Substitutions in an antibody Fv modelled against a DUF5133 domain-containing protein

Target, a DUF5133 domain-containing protein (possibly one domain of it): MLGPDPKVVRQLLTRYATLRIAQAERHSPAAARELQDVSDTLCMMMGTPRVHDAIARGDALLARTRPATDRADGGSDLPLAV

Starting Fv: VH: QVQLQESGPGLVKPSETLSLTCTVSGFPVSGGLWHWVRQAPGKGLEWLGVIIRGRITIYNTPFTSRLTISVDTSKNQFSLKLSSVTAADTAVYYCARIVNGALEHWGQGTLVTVSS VL: EIVLTQSPDFQSVTPKEKVTITCRASQSVSDFLHWYQQKPDQSPKLLIKHASTLQSGIPSRFSGSGSGTDFTLTINSLEAEDAATYYCQQVESRPLTFGQGTKLEIK

Predicted structure:
């Protein structure tokens, strides 16, 4: 039970960003509730009550943990889908 | 609107496994952060651990070798198993849900006595 | 692990009095501290979150203050139904920890 699963962390960070953009464009009670749930999840998993610190810890984890598919050949340092 | 209710045997013999279930209504167990907290008689509250979105578990350090928290999504329940119990595990056990960082919803609690 | 120490452990109080309960953290928890009320034979009930935010449905005679290491729960005009044990809880870091409790009884 050591360390969060990077795949799960990536999914949560992506969902958080998507919901933040959607809420900035148009407020939705359902999206606001989901944003709070994703925030609580990130905070608990990353061991901090501050969502921005949880995001930073998640980003750091992903930077250290490169998926095999992201090691694909070619001259790009970025994931091709990002 | 979210309601939690603990159930399970009130008496467990030493060295056996304590097993409790929390039945959740008003919210899917697969989508929340579900906690177990206990309170020994005449003592304070002790956080045991959490299961997150039905999958990810985090346990308080003293319990990592003995505690399992799991879910049954078909019954909308989450459960606690605590192995190798002693009299020190006698307590009222609460299930609870975190919302915005605080334990906002609690079950009624169930007393589990560890005795020969 | 962050230890929370409450004062007093026990207080016998008269209705209508102002009651102050303190919680001291062994290291800073910023404002990530919550207060709970537990009446005899009942589960805890959330009163105050994030040091000072009153939970919906809690009477306005309850208030919280403080940040960092020193926190206060205040009951501005005690009612008989407020006889209970009060706990602080920190969520700054894992494990989540509670104070030892403060029991209020009515004289």
């Amino acid at each position: 039970m050591l360390g969060p699963d990077p795949k799960v962390v990536r999914q949560l960070l992506t969902r958080y960003a998507t919901l933040r953009i959607a809420q900035a464009e148009r407020h939705s009670p359902a999206a606001a509730r989901e944003l709070q749930d994703v925030s609580d999840t990130l905070c608990m998993m990353m061991g901090t009550p501050r969502v921005h610190d949880a995001i930073a810890r998640g980003d750091a984890l992903l930077a250290r943990t490169r998926p095999a598919t992201d090691r694909a050949d070619g001259g790009s340092d970025l994931p091709l889908a990002v | 609107q979210v309601q939690l209710q603990e159930s399970g045997p009130g008496l467990v013999k030493p060295s056996e496994t304590l097993s409790l279930t929390c039945t959740v209504s008003g919210f899917p167990v697969s989508g929340g952060l579900w906690h177990w907290v206990r309170q020994a008689p005449g003592k304070g509250l002790e956080w045991l651990g959490v299961i997150i979105r039905g999958r990810i578990t985090i346990y308080n350090t003293p319990f990592t070798s003995r505690l399992t928290i799991s879910v049954d999504t078909s019954k909308n329940q989450f459960s606690l198993k605590l192995s190798s119990v002693t009299a020190a595990d006698t307590a009222v056990y609460y299930c609870a849900r975190i919302v915005n960082g605080a334990l906002e919803h609690w079950g009624q609690g169930t007393l589990v006595t560890v005795s020969s | 692990e962050i230890v929370l120490t409450q004062s007093p452990d026990f207080q016998s109080v008269t209705p209508k009095e102002k009651v102050t309960i303190t919680c001291r953290a062994s290291q800073s928890v910023s404002d990530f501290l919550h207060w709970y009320q537990q009446k005899p034979d009942q589960s805890p009930k959330l009163l105050i979150k994030h040091a000072s935010t009153l939970q919906s449905g809690i009477p306005s005679r309850f208030s919280g203050s403080g940040s960092g290491t020193d926190f206060t729960l205040t009951i501005n005009s005690l009612e008989a139904e407020d006889a209970a044990t009060y706990y602080c809880q920190q969520v700054e870091s894992r494990p989540l920890t509670f104070g030892q409790g403060t029991k209020l009884e009515i004289k």

The site centred on a target helix bearing Gln36, Asp37, Asp40, Thr41, Met44 and Met45, with Leu12 nearby and Pro49 and Arg50 in the following loop. Heavy-chain Leu33, Val50, Ile52 and Ile58 gathered around target Met44, CDR-H3 hydrogen-bonded to Gln36 and Asp40, and the light chain met the loop. Numbering is sequential along each chain.

Structures and outcomes were computed, not measured, with each effect judged by comparing modelled interfaces. Each variant was built on the best design so far, called the reference, and compared with it.

1. Heavy-chain Leu33 to Val with light-chain Leu96 to Asn made predicted affinity fall sharply. Leu33 had rested against target Asp40, Thr41 and Met44, while Leu96 only grazed Met44. The variant could not be placed reliably. A shorter side chain and a polar one may both have weakened the hydrophobic surroundings of Met44, but their effects were not separated.

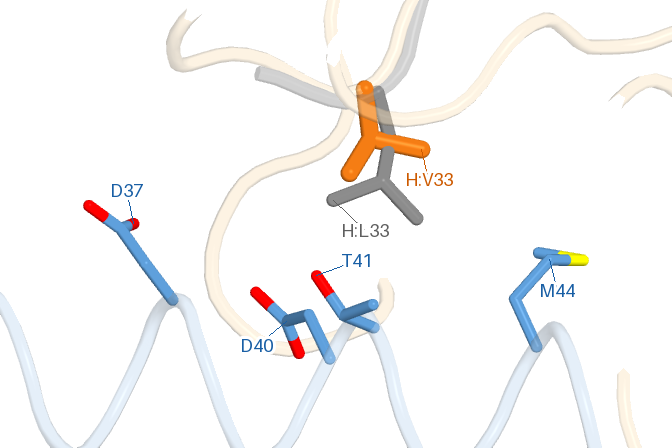
Heavy-chain Leu33 to Val laid onto the reference pose, with the old side chain gray, the new one orange, and target Asp37, Asp40, Thr41 and Met44 blue. These views use one predicted model apiece and draw its polar contacts as dashes; the description keeps to bonds found in a majority of the models.

2. Light-chain Arg94 to Met was predicted to impair binding severely. This CDR-L3 arginine had made only glancing contact with target Met44, Met45 and Gly47, yet without it no dependable pose emerged. Methionine kept much of the length but lacked the charge and hydrogen-bond donors. The sparse contacts did not explain so large a loss.

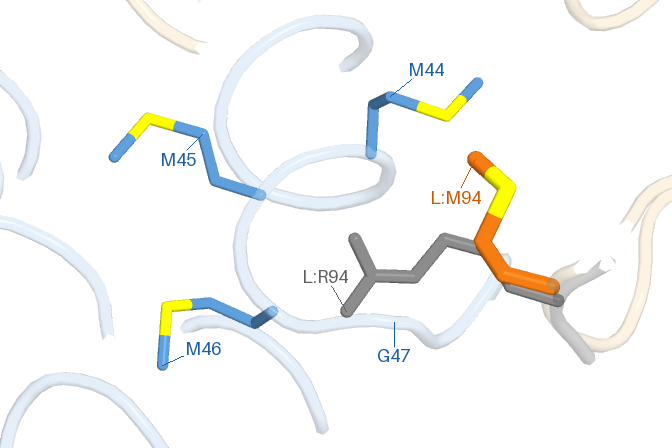
Light-chain Arg94 to Met laid onto the reference pose, near target Met44, Met45 and Gly47.

3. Light-chain Val91 to Tyr left predicted affinity about the same. Valine had just reached target Pro49, whereas the larger ring lay against both Pro49 and Met44, and heavy-chain Ile56 gained contact with target Val8. The added contact brought no clear benefit, so Val91 stayed.

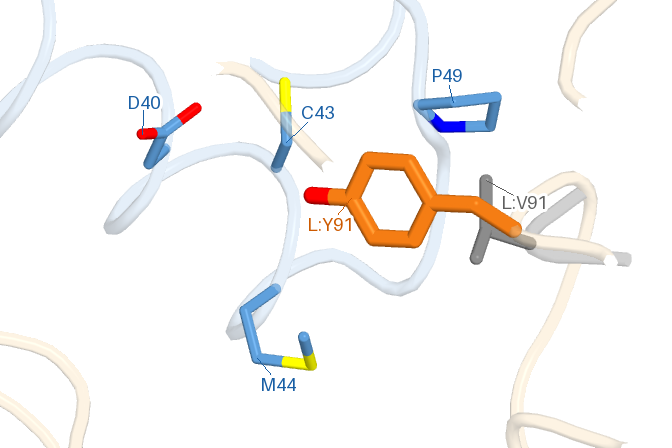
Light-chain Val91 to Tyr, with target Asp40, Cys43, Met44 and Pro49.

4. Heavy-chain His35 to Leu was expected neither to help nor to hurt. The CDR-H1 histidine had brushed target Met44, and leucine made no consistent target contact. The position appeared to contribute little directly, and the reference was kept.

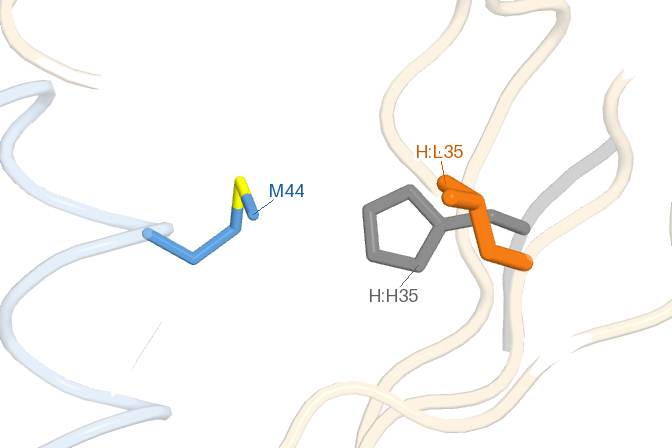
Heavy-chain His35 to Leu beside target Met44.

5. With light-chain Arg94 to Phe, predicted affinity decreased steeply. The faint contacts with target Met44, Met45 and Gly47 gave way to an uncertain placement. Aromatic rings often sit well against methionine, but phenylalanine had now joined methionine as a poor replacement, suggesting that hydrophobic bulk could not do the arginine's job.

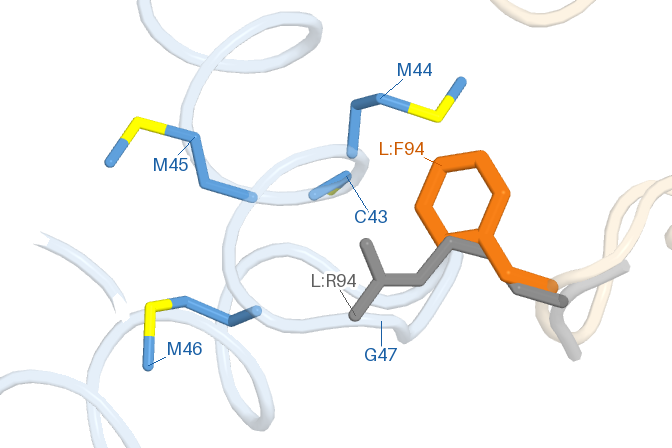
Light-chain Arg94 to Phe laid onto the reference pose, with target Cys43 through Gly47.

6. Heavy-chain Arg53 to Tyr and Ile56 to Trp were together expected to hurt binding badly. In CDR-H2, Arg53 had leaned on target Leu12 and Thr41, and Ile56 on Met45. The new complex was poorly defined. Two large rings may have crowded this surface, or the lost charge may have mattered; neither substitution was tested alone.

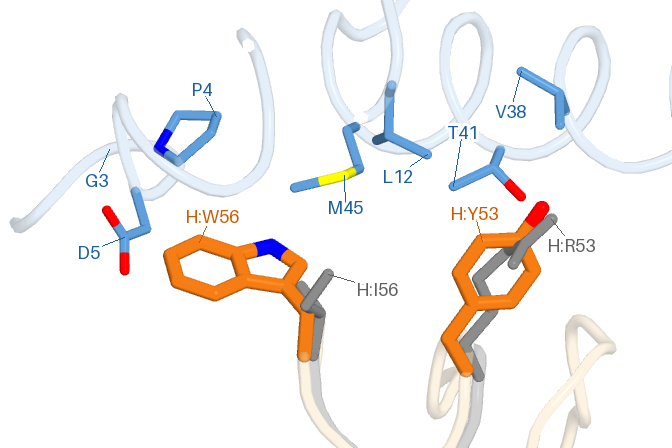
Heavy-chain Arg53 to Tyr and Ile56 to Trp, with target residues including Leu12, Val38, Thr41 and Met45.

7. Light-chain Glu92 to Thr decreased predicted affinity. The CDR-L3 glutamate had formed a salt bridge with target Arg50, and the variant had no trustworthy pose. Short, neutral and branched near the backbone, threonine presumably gave up that pairing without providing anything in exchange.

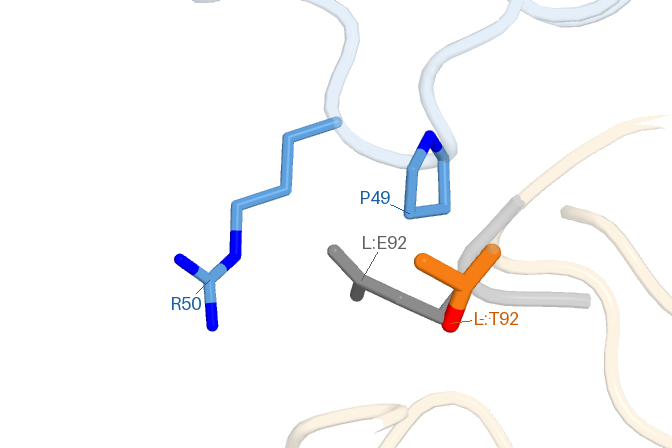
Light-chain Glu92 to Thr, with target Pro49 and Arg50.

8. Heavy-chain Gly31 to Tyr raised predicted affinity, and the variant became the reference. Like the glycine, the tyrosine barely met target Asp37. The gains were in its neighbours: the backbone of heavy-chain Gly32 now hydrogen-bonded to Asp37, and heavy-chain Arg53 formed a salt bridge with it. Replacing a flexible glycine may have settled CDR-H1 into a shape that favoured these bonds.

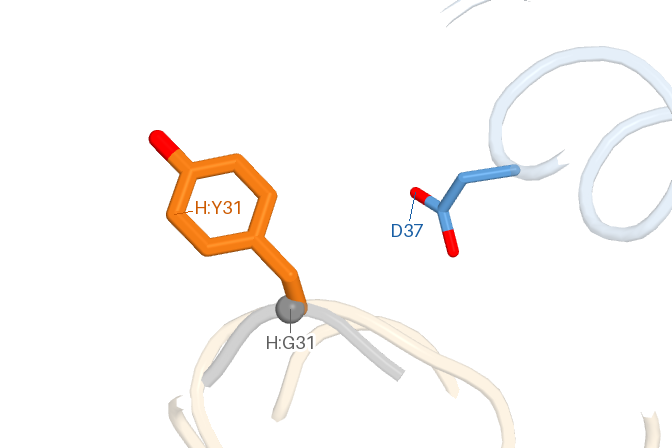
Heavy-chain Gly31 to Tyr beside target Asp37.

9. Light-chain Arg94 to His caused a large fall in predicted affinity. In the new reference the arginine lay against target Met44, whereas with histidine the binding arrangement was unresolved. Histidine is polar but shorter and mostly uncharged, so polarity alone seemed insufficient here.

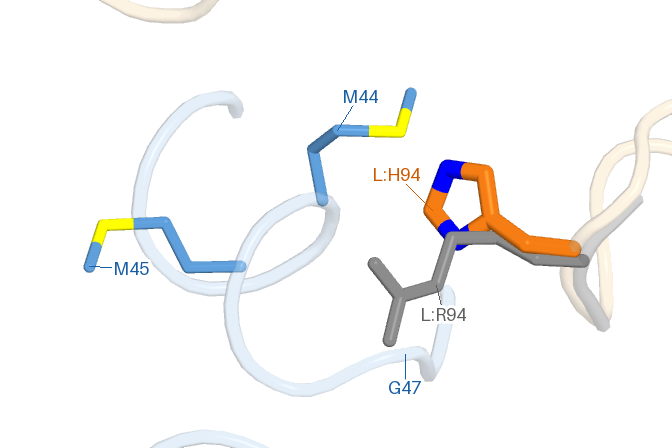
Light-chain Arg94 to His laid onto the reference pose, with target Met44, Met45 and Gly47.

10. Light-chain Phe32 to Asp plus Arg94 to Lys was predicted to impair binding greatly. Phe32 in CDR-L1 had covered target Pro49 and Arg50, and Arg94 had contacted Met44. No reliable pose remained. Keeping a positive charge at position 94 did not preserve the interface, but because the ring was removed too, lysine could not be judged separately.

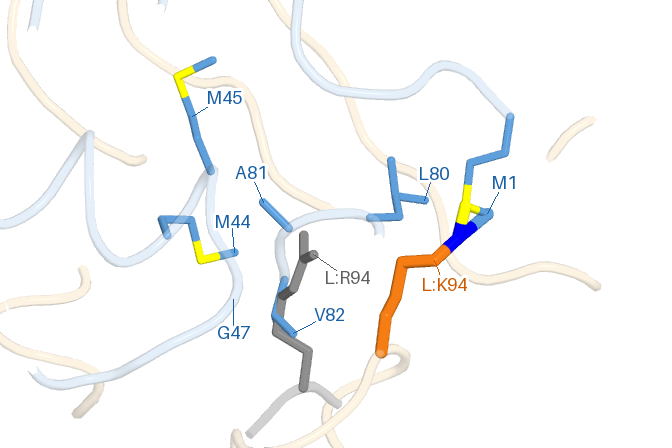
Light-chain Arg94 to Lys, with target residues including Met44, Met45 and Gly47.

11. Heavy-chain Asn100 to Asp produced no clear change in predicted affinity and was not kept. Similar in shape, aspartate retained the contact with target Gln36 and the backbone hydrogen bond to Asp40, while light-chain Glu92 gained contact with target Pro49. The new negative charge close to Asp40 seemed tolerated, perhaps because a backbone bond does not need the amide side chain.

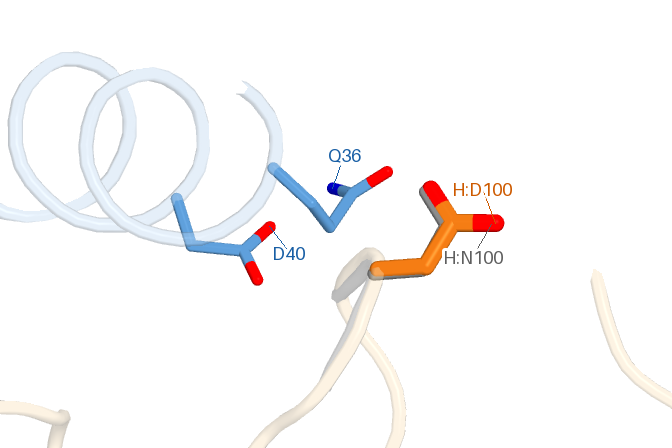
Heavy-chain Asn100 to Asp, with target Gln36 and Asp40.

12. After heavy-chain Tyr31 to Phe and Arg53 to Ala, predicted affinity fell far below that of the reference. Tyr31 had only skimmed target Asp37, while Arg53 had paired with its charge and rested on Leu12. The variant's placement was uncertain. Truncating the arginine was the likelier cause, although loss of the tyrosine hydroxyl could not be ruled out.

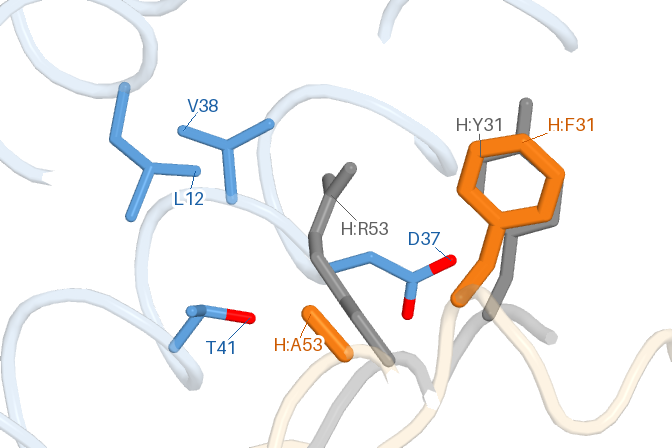
Heavy-chain Arg53 to Ala and Tyr31 to Phe, with target Leu12, Asp37, Val38 and Thr41.

13. Heavy-chain Val99 to Arg with light-chain Phe32 to Glu was expected to hurt binding. Valine had grazed target Asp40, and arginine merely brushed Gln36 and Asp40. Glutamate kept the ring's contact with target Pro49 but lost Arg50. The backbone hydrogen bonds from heavy-chain Gly32 to target Asp37 and from Gly101 to Asp40 also disappeared. Both new charges looked complementary to the target, yet neither formed a salt bridge.

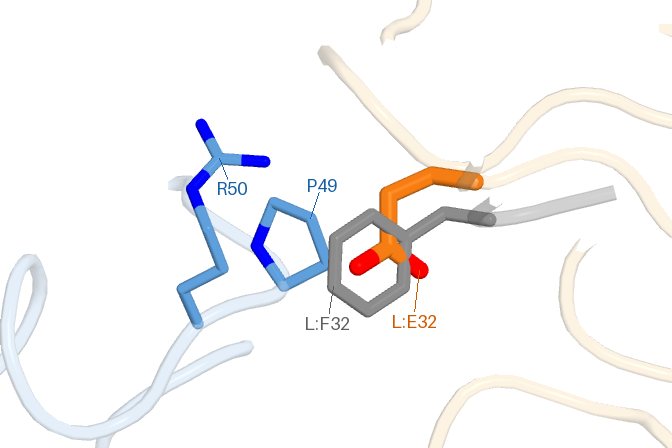
Light-chain Phe32 to Glu, with target Pro49 and Arg50.

14. Heavy-chain Asn100 to Asp with light-chain Glu92 to Ser increased predicted affinity, and both were carried forward. Asp100 met target Gln36 and Asp40 as in variant 11. Ser92 gave up the Arg50 salt bridge and lightly touched target Gly47, Thr48 and Pro49, while light-chain Ser30 gained a hydrogen bond to Arg50. Since Asp100 alone had been neutral, the gain pointed to Ser92, by itself or in combination. Serine may have allowed a fit against the loop that branched threonine did not, though threonine was tested on an earlier reference.

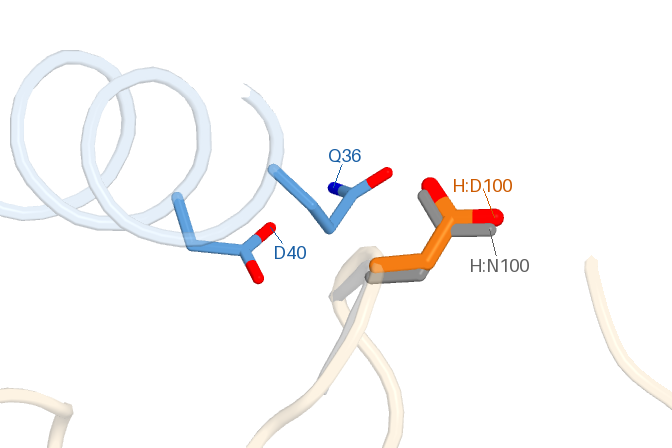
Heavy-chain Asn100 to Asp, shown near target Gln36 and Asp40.

15. Heavy-chain Ile58 to Arg and Asp100 to Arg decreased predicted affinity sharply. Ile58 had flanked target Met44, and Asp100 had contacted Gln36 and made a backbone hydrogen bond to Asp40. No convincing complex was found. The cost of a charge beside Met44, or of extra bulk in CDR-H3, may have outweighed any attraction to Asp40.

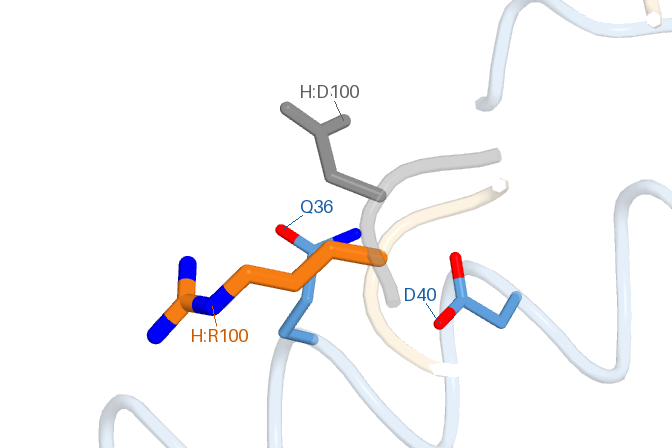
Heavy-chain Asp100 to Arg, with target Gln36 and Asp40.

16. Heavy-chain Ile98 to Met with Gly101 to Asn was predicted to improve binding, giving a new reference. Isoleucine had scarcely reached target Asp40 and Met44, while the longer, flexible methionine settled against Met44. Asn101 exchanged the glycine's backbone bond to Asp40 for contact with target Pro49 and a hydrogen bond to its backbone. Heavy-chain Leu33 lost contact with target Thr41. Either substitution, or both, could have supplied the gain.

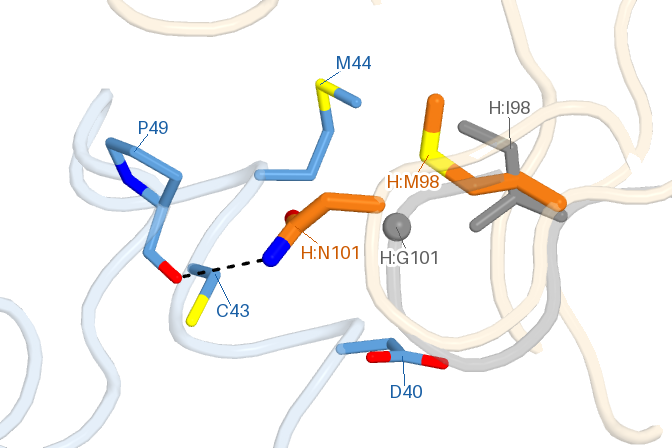
Heavy-chain Gly101 to Asn and Ile98 to Met, with target Asp40, Cys43, Met44 and Pro49.

17. With heavy-chain Leu33 to Met, predicted affinity fell steeply, and the reference stood. Leucine had fitted against target Asp40 and Met44, whereas the variant had no well-defined pose. Methionine is also hydrophobic, so leucine's particular shape probably mattered, consistent with the valine-containing variant 1.

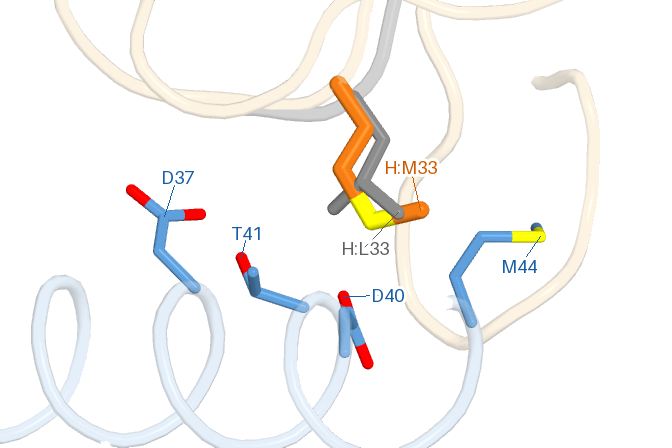
Heavy-chain Leu33 to Met, with target Asp37, Asp40, Thr41 and Met44.

The best design overall was variant 16: VH: QVQLQESGPGLVKPSETLSLTCTVSGFPVSYGLWHWVRQAPGKGLEWLGVIIRGRITIYNTPFTSRLTISVDTSKNQFSLKLSSVTAADTAVYYCARMVDNALEHWGQGTLVTVSS VL: EIVLTQSPDFQSVTPKEKVTITCRASQSVSDFLHWYQQKPDQSPKLLIKHASTLQSGIPSRFSGSGSGTDFTLTINSLEAEDAATYYCQQVSSRPLTFGQGTKLEIK

It carried heavy-chain Gly31 to Tyr, Ile98 to Met, Asn100 to Asp and Gly101 to Asn, plus light-chain Glu92 to Ser. Its predicted affinity was far above that of the starting Fv, and its interface was modelled with moderate confidence.

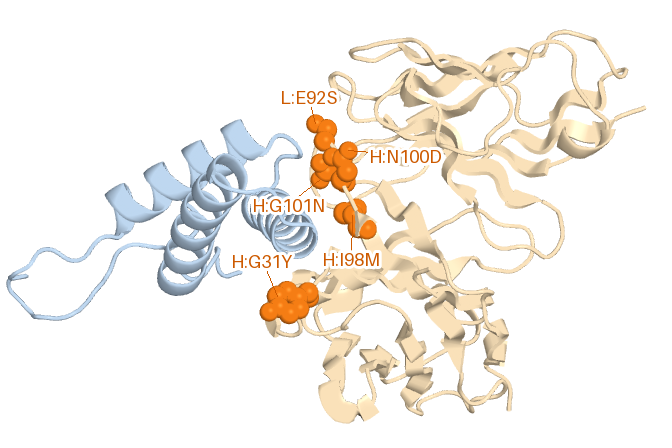
The whole final complex, with the target pale blue, the binder pale orange and the side chains that differ from the start as orange spheres.

The predictions favoured a close hydrophobic enclosure of target Met44, formed by heavy-chain Leu33, Val50, Ile52, Ile58 and Met98 and bordered by light-chain Arg94. Heavy-chain Ile56 extended this surface to target Val8 and Met45. Around it, they favoured well-placed polar groups: heavy-chain Arg53 and the Gly32 backbone at target Asp37, apparently helped by Tyr31, a backbone bond from heavy-chain position 100 to target Asp40, and heavy-chain Arg55 at target Gln11. At the target's Pro49 and Arg50, the preferred arrangement combined aromatic light-chain Phe32, hydrogen bonds from light-chain Ser30 and heavy-chain Asn101, and a small serine at light-chain position 92.

The predictions disfavoured every variant that replaced light-chain Arg94 or Phe32, or heavy-chain Leu33 or Arg53, although Phe32 and Arg53 were only changed alongside other residues. They also argued against the paired large rings in CDR-H2, and gave no support to adding a charge simply because an opposite one lay nearby on the target.